Mutating a nanobody against thioredoxin

The target was thioredoxin from Lachnospiraceae: MKKRITDADYQEEVLNCPLPVLVEFFASWCPKCAMMEHTLDEIAAGHEDRLHVVQIEIEESPSLASAFDIQTVPTFVLFQNGTPIAAAAGMLSKGTLLEMLSIL

The starting nanobody, numbered sequentially along its chain, was: QVQLQESGGGLVQAGGSLRLSCAASGNILNSFRIGWYRQAPGKEREFVAGILRRDYAVYADSVKGRFTISRDNAKNTVYLQMNSLKPEDTAVYYCAVLRVEGPSGIRIKTYWGQGTQVTVSS

Folding the sequences together gives this model.
Amino acid sequence: MKKRITDADYQEEVLNCPLPVLVEFFASWCPKCAMMEHTLDEIAAGHEDRLHVVQIEIEESPSLASAFDIQTVPTFVLFQNGTPIAAAAGMLSKGTLLEMLSIL
Amino acid sequence: QVQLQESGGGLVQAGGSLRLSCAASGNILNSFRIGWYRQAPGKEREFVAGILRRDYAVYADSVKGRFTISRDNAKNTVYLQMNSLKPEDTAVYYCAVLRVEGPSGIRIKTYWGQGTQVTVSS
């Protein structure tokens, strides 16, 4: 199940998560981000128990968004054991997201 | 391109303090994250503390409240102040710089220092 979080949850939901974490930085006003919702639902459903999917709205979490230098939404960061291992900016196809996940 | 040199490790009694330094050569301005990892014998390397752009600091739960990461941009150096040390903190501590690299821009490459031993006795 994908989960919307804020910077208050980042430590627990991303850094301390025992599963790999796919993070989407998004904005509520962003049409490309809205178009990603179905793809992310499919990814989360297909990786239940193997992947944690979280979404961070950049205006709700501005310090964290600034710390990651988010200049384009959506932006994706893949974490493993609390460590970012891949990042990509912009709208991604399901195939590209699966390719990113294959490095796990 | 990025070279990292750790210092400040050593032997200390439980409850004591150490300050680790990581001097960097090369361009680290656009680093995704700069931080500290540690590896105890027989365990996987684990994240300890990291500093993102604009000095946003993040910590592993096991060290939160006891360790403080900071940086001095003029010296191109990152510090880890370790207080209230426990025997469980015994490990080789590595400085790491994480950068987005590659033609696709998808992978993050980690540059590692050589490591510095921290030993906390009971």

Nothing was measured, and all structures and effects on binding were predicted by a model.

The first trial made Thr110Val in the binder's CDR3, and predicted affinity fell. Thr110 had no steady contact with the target, yet with a methyl in place of its hydroxyl, the binder could not be placed reliably. The contacts did not explain the loss, and the starting design remained the baseline.

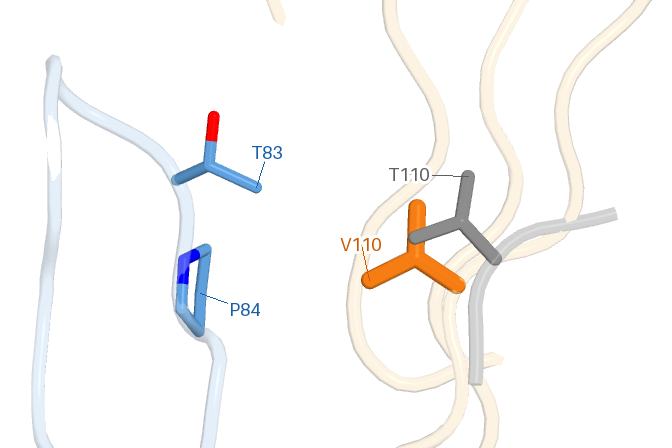
Thr110Val is shown near target Thr83 and Pro84, with the old side chain gray, the new one orange and target residues blue. Dashes in these pictures mark polar contacts in a single prediction; the text goes by what most predictions agree on, which may be fewer bonds.

Trial 2, Arg53Lys in CDR2, gave what was predicted to be a better binder. Like arginine, lysine formed a salt bridge with target Asp69, lay against target Ala67 and Asp69, and shared a backbone hydrogen bond with that alanine. Elsewhere, binder Ile106 lost touch with target Met100. Keeping the positive charge preserved the pairing, though nothing in the contacts accounted for the gain. Lys53 entered the baseline.

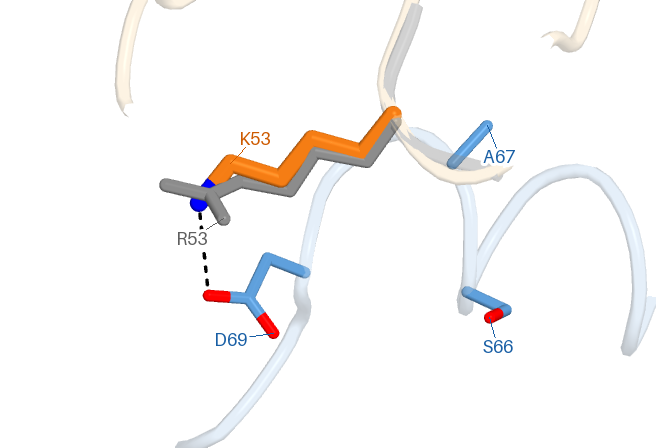
Arg53Lys is shown with target Ser66, Ala67 and Asp69.

Trial 3 combined Tyr56Phe, Leu98Arg, Ile106Val and Arg107Tyr, and was expected to weaken the complex greatly. In the baseline, Tyr56 rested on target Ser63, Leu64 and Ala67, Leu98 on target Pro84, and Arg107 on target Ile103, while Ile106 bonded backbone to backbone with target Ala87. The variant had no dependable pose, and no single mutation could be blamed from this trial alone.

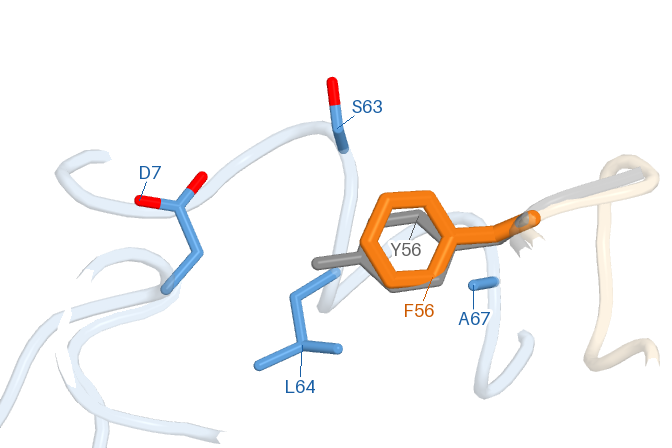
Tyr56Phe is laid onto the earlier design's pose beside target Ser63, Leu64 and Ala67.

Trial 4 isolated Ile106Val, which, per the model, probably impaired recognition severely. No clear binding mode remained. Valine could in principle make the same backbone bond to target Ala87, so the loss suggested that side-chain shape also mattered here. This mutation might have sufficed to sink the previous trial.

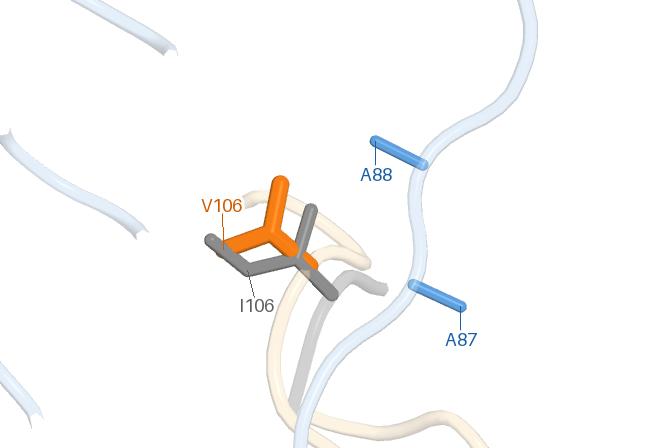
Ile106Val is shown beside target Ala87 and Ala88.

With Arg33Thr, Leu52Gln and Ile106Thr in trial 5, the binder was expected to bind much less tightly. Arg33 in CDR1 had hydrogen-bonded to the backbone of target Gly82 and touched target Pro84, while Leu52 in CDR2 had covered target Ala67 and Phe68. The new complex was too uncertain to interpret. Making two hydrophobic side chains polar was one possible cause.

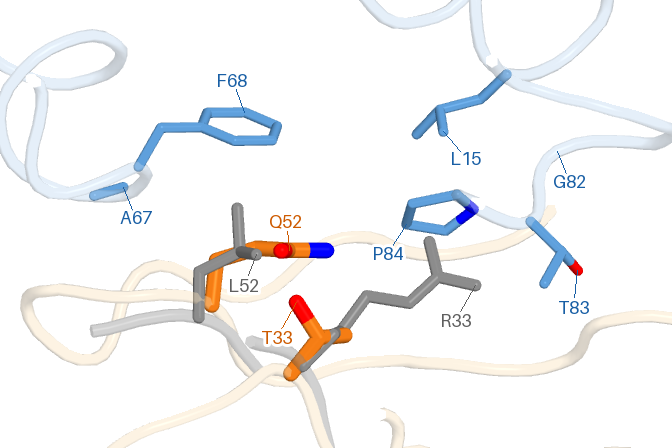
Leu52Gln and Arg33Thr are laid onto the earlier design's pose near target Ala67, Phe68, Gly82 and Pro84.

After Arg33Pro, Arg54Lys and Arg107Gln in trial 6, predicted binding was far worse than the baseline's. The three arginines had contacted target Gly82 and Pro84, Ser66, and Ile103, respectively, and no convincing pose emerged without them. Proline restricts the backbone and may have distorted CDR1, but it was not tried alone.

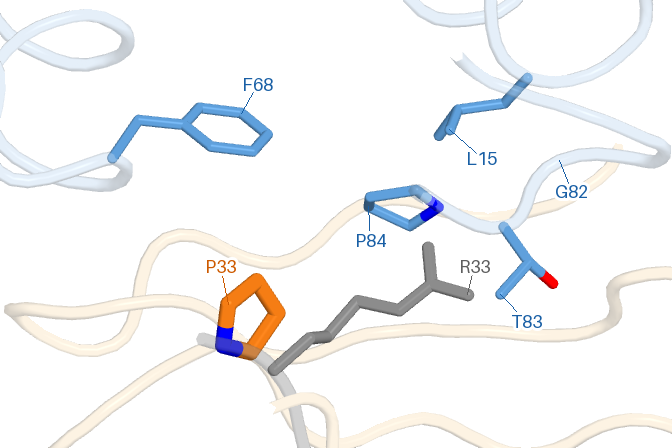
Arg33Pro is shown with target Gly82, Thr83 and Pro84.

Trial 7 made Ile106His, and predicted affinity improved. Histidine kept the backbone bond to target Ala87 and added packing against target Ala88, although binder Arg33 lost its contact with target Pro84. The flat ring may have fitted this strand better than isoleucine or valine, which both branch near the backbone. His106 was carried forward.

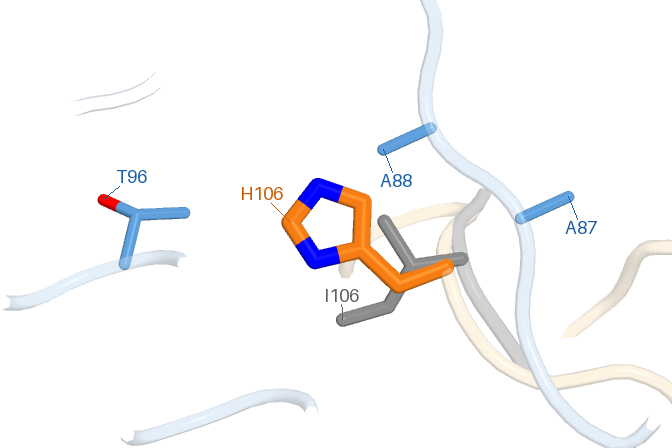
Ile106His is shown with target Ala87, Ala88 and Thr96.

In trial 8, Phe32Ile, Arg54Tyr, Leu98Ala and Val100Pro gave what was modelled as a much poorer binder. Phe32 in CDR1 had sat among target Phe68, Val77, Pro84 and Ala87. Arg54 had bonded to target Ser66, Leu98 had touched target Pro84, and Val100 had no lasting partner. The variant could not be positioned with confidence, leaving the cause unresolved.

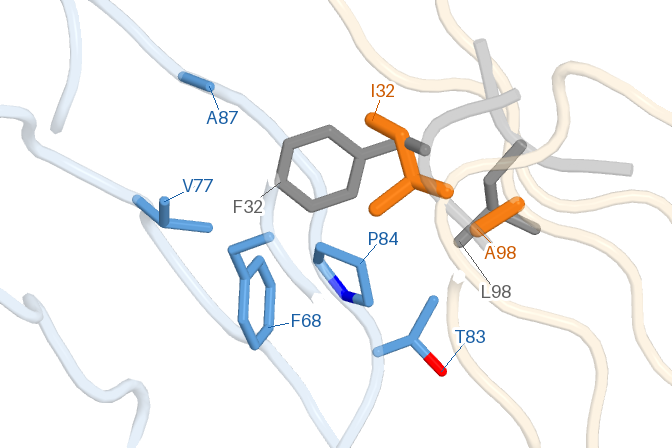
Phe32Ile and Leu98Ala are shown with target Phe68, Val77, Pro84 and Ala87.

Trial 9 combined Arg33Gln, Val58Gly and Leu98Ala, and was expected to strengthen the complex greatly. Gln33 kept the bond to target Gly82, and both it and Ala98 touched target Pro84. Where Val58 had pressed on target Leu15, glycine only grazed that residue and target Gln11. In the binder's framework, Phe47 gained packing against target Leu15 and Gly82, and Arg45 a backbone bond to target Asn81. In exchange, binder Lys53 lost its bond to target Ala67 and its packing on target Asp69, keeping the salt bridge, and binder Asp61 lost a hydrogen bond to target Asn16. Smaller side chains may together have let the framework settle closer. All three mutations joined the baseline.

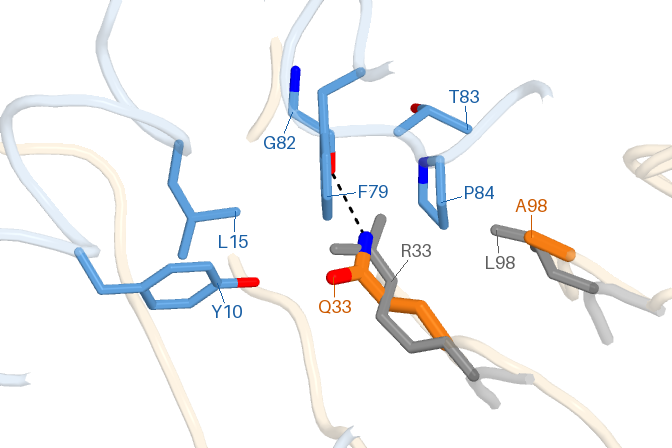
Arg33Gln and Leu98Ala are shown with target Gly82, Thr83 and Pro84.

Trial 10 made Arg54Leu, which, per the model, probably left recognition intact. Leucine still lay against target Ser66 but lacked both of arginine's hydrogen bonds to it. Those bonds apparently added little, as often happens when water competes for the same groups. The baseline kept Arg54.

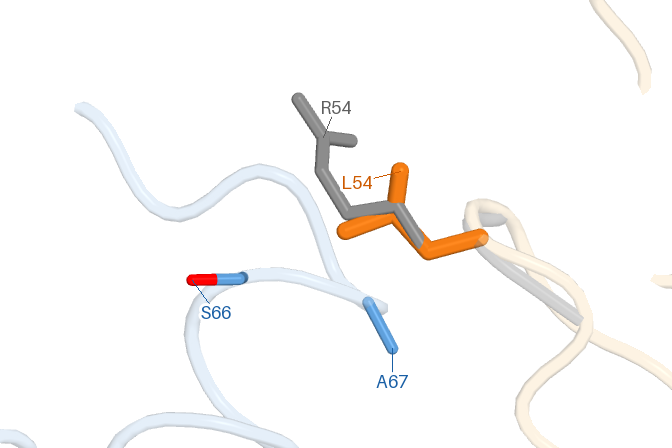
Arg54Leu is shown beside target Ser66 and Ala67.

With Gln33Tyr, Tyr59Leu and Thr110Asp in trial 11, the binder was expected to bind far less tightly. Gln33 had engaged target Gly82 and Pro84, Tyr59 had made backbone bonds to target Gln11 and Asn16, and Thr110 had brushed target Thr83 and Pro84. No trustworthy pose resulted. A bulky ring or a new charge near that proline could have been responsible.

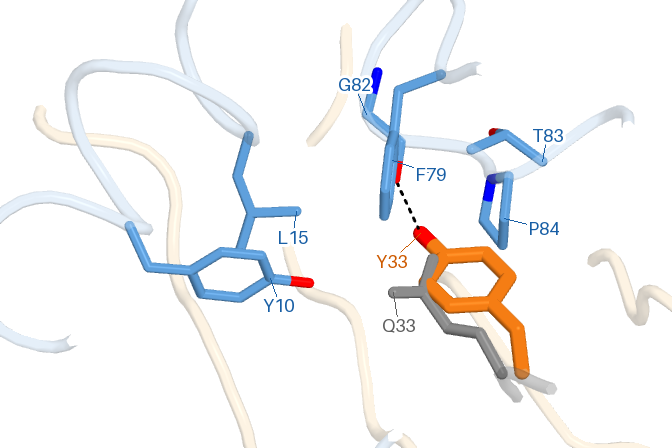
Gln33Tyr is shown with target Leu15, Phe79, Gly82 and Pro84.

Trial 12 made Tyr56Asp in CDR2, and predicted affinity dropped sharply. Tyrosine had spanned Tyr10, Ser63, Leu64 and Ala67 on the target's helices, whereas the aspartate variant found no well-defined placement. This largely nonpolar patch probably suited a broad ring much better than a short, charged group that is costly to strip of water.

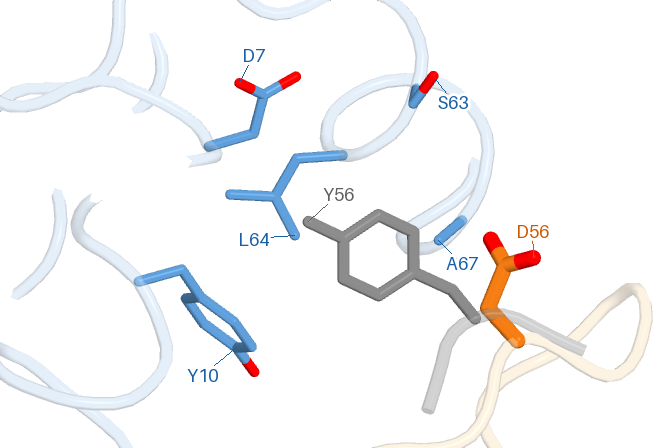
Tyr56Asp is shown with target Tyr10, Ser63, Leu64 and Ala67.

Trial 13, Gly58His, yielded a much poorer binder in the prediction. Unlike glycine, histidine pressed against target Tyr10, Gln11 and Leu15, and binder Lys64 gained a hydrogen bond to target Gln11. However, binder Arg45 and Tyr59 lost their backbone bonds to target Asn81 and Asn16, respectively, and binder Tyr56 left target Tyr10. The added bulk seemed to make local contacts at the expense of the wider fit.

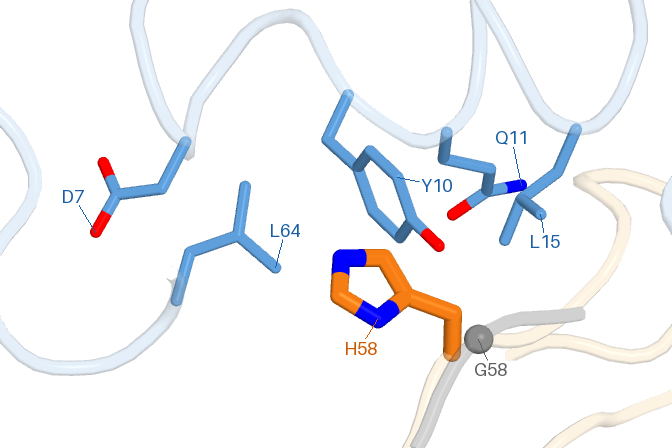
Gly58His is shown with target Tyr10, Gln11 and Leu15.

Trial 14 made Leu52Ile, which was expected to weaken the complex substantially. Leucine had touched target Ala67 and Phe68, but isoleucine reached only the latter. Binder Lys53 gained contact with that phenylalanine while losing its salt bridge to target Asp69, and binder Arg54 lost its bonds to target Ser66. Moving one methyl branch apparently disturbed this whole stretch of CDR2.

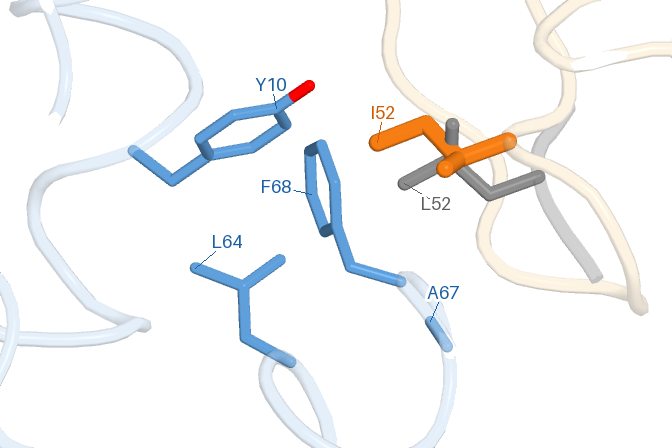
Leu52Ile is shown with target Leu64, Ala67 and Phe68.

Trial 15 combined Arg54Gly, Gly58Asn and His106Phe, which, per the model, probably impaired recognition severely. Gly54 gave up contact with target Ser66. Phe106 kept histidine's contacts and added target Glu99, Met100 and Ile103, while Asn58 leaned on target Tyr10, Gln11 and Leu15. Backbone bonds disappeared between binder Arg45 and target Asn81, and from binder Tyr59 and Asp61 to target Asn16. The resemblance to Gly58His suggested crowding at position 58, without isolating it.

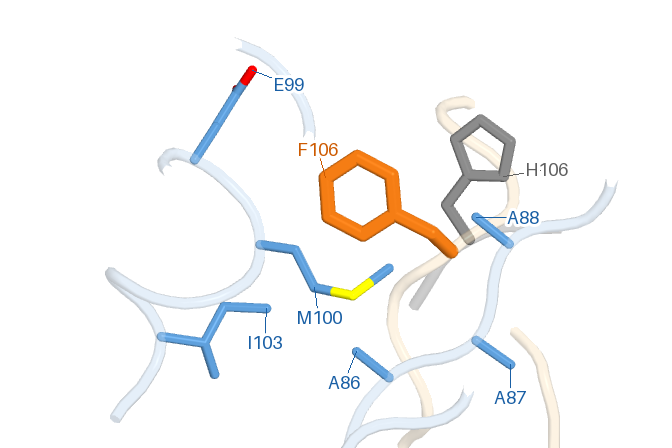
His106Phe is shown with target Ala87, Ala88, Glu99, Met100 and Ile103.

After Phe32Ile, Ile34Leu, Arg99Gln and Thr110Val in trial 16, predicted binding was better than the baseline's. Ile32 held on to target Phe68 and Pro84 but no longer reached target Val77 or Ala87. Val110 nestled against target Thr83, which threonine had only brushed. Binder positions 34 and 99 made no steady target contact before or after. All four were kept, with no way to divide the credit. Thr110Val had been unfavorable in the starting design, so either its surroundings now suited it or its companions outweighed it.

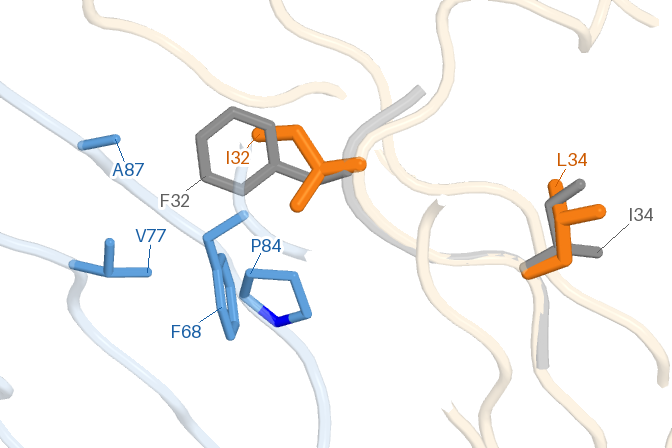
Phe32Ile and Ile34Leu are shown with target Phe68, Val77, Pro84 and Ala87.

Trial 17 made Lys53Ser, Tyr59Trp, Ala98Leu and Val110Ile, and predicted affinity fell steeply. The original residues had contacted target Asp69, Gln11 and Asn16, Pro84, and Thr83, respectively, and the variant had no reliable pose. Removing the salt bridge while enlarging three interface side chains offered several possible causes.

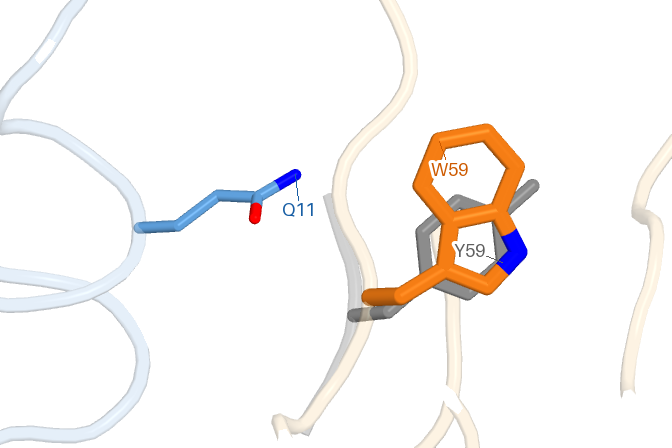
Tyr59Trp is shown beside target Gln11.

The best design came from trial 16 and was predicted to bind far better than the start, with a confidently modelled interface. It carried Phe32Ile, Arg33Gln, Ile34Leu, Arg53Lys, Val58Gly, Leu98Ala, Arg99Gln, Ile106His and Thr110Val.

Its sequence was: QVQLQESGGGLVQAGGSLRLSCAASGNILNSIQLGWYRQAPGKEREFVAGILKRDYAGYADSVKGRFTISRDNAKNTVYLQMNSLKPEDTAVYYCAVAQVEGPSGHRIKVYWGQGTQVTVSS

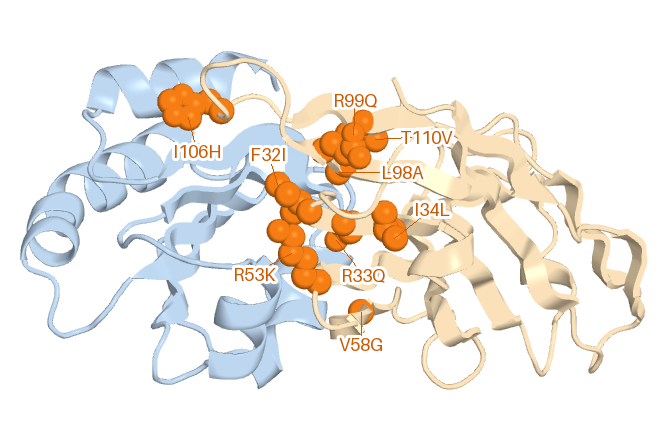
The final complex is shown with the target pale blue, the binder pale orange and side chains that differ from the start as orange spheres.

On and beside the target's helices, the predictions favored a binder with an aromatic ring at position 56, leucine at 52 against target Ala67 and Phe68, and lysine at 53 opposite target Asp69. Position 54 accepted arginine or leucine. Along the target's stretch from Gly82 to Ala88, they favored histidine at binder position 106, supported by the binder's unchanged Tyr37 and Ile108. Glutamine at 33, glycine at 58 and alanine at 98 were favored as a set, apparently making room for framework contacts, and the best combination had compact hydrophobic residues at 32 and 110.

The predictions argued against aspartate at 56, bulk at 58, isoleucine at 52 and valine at 106. Overall, they favored side chains that preserved the binder's backbone bonds to target Asn16, Asn81 and Ala87 over larger ones that added local packing at the cost of the wider fit.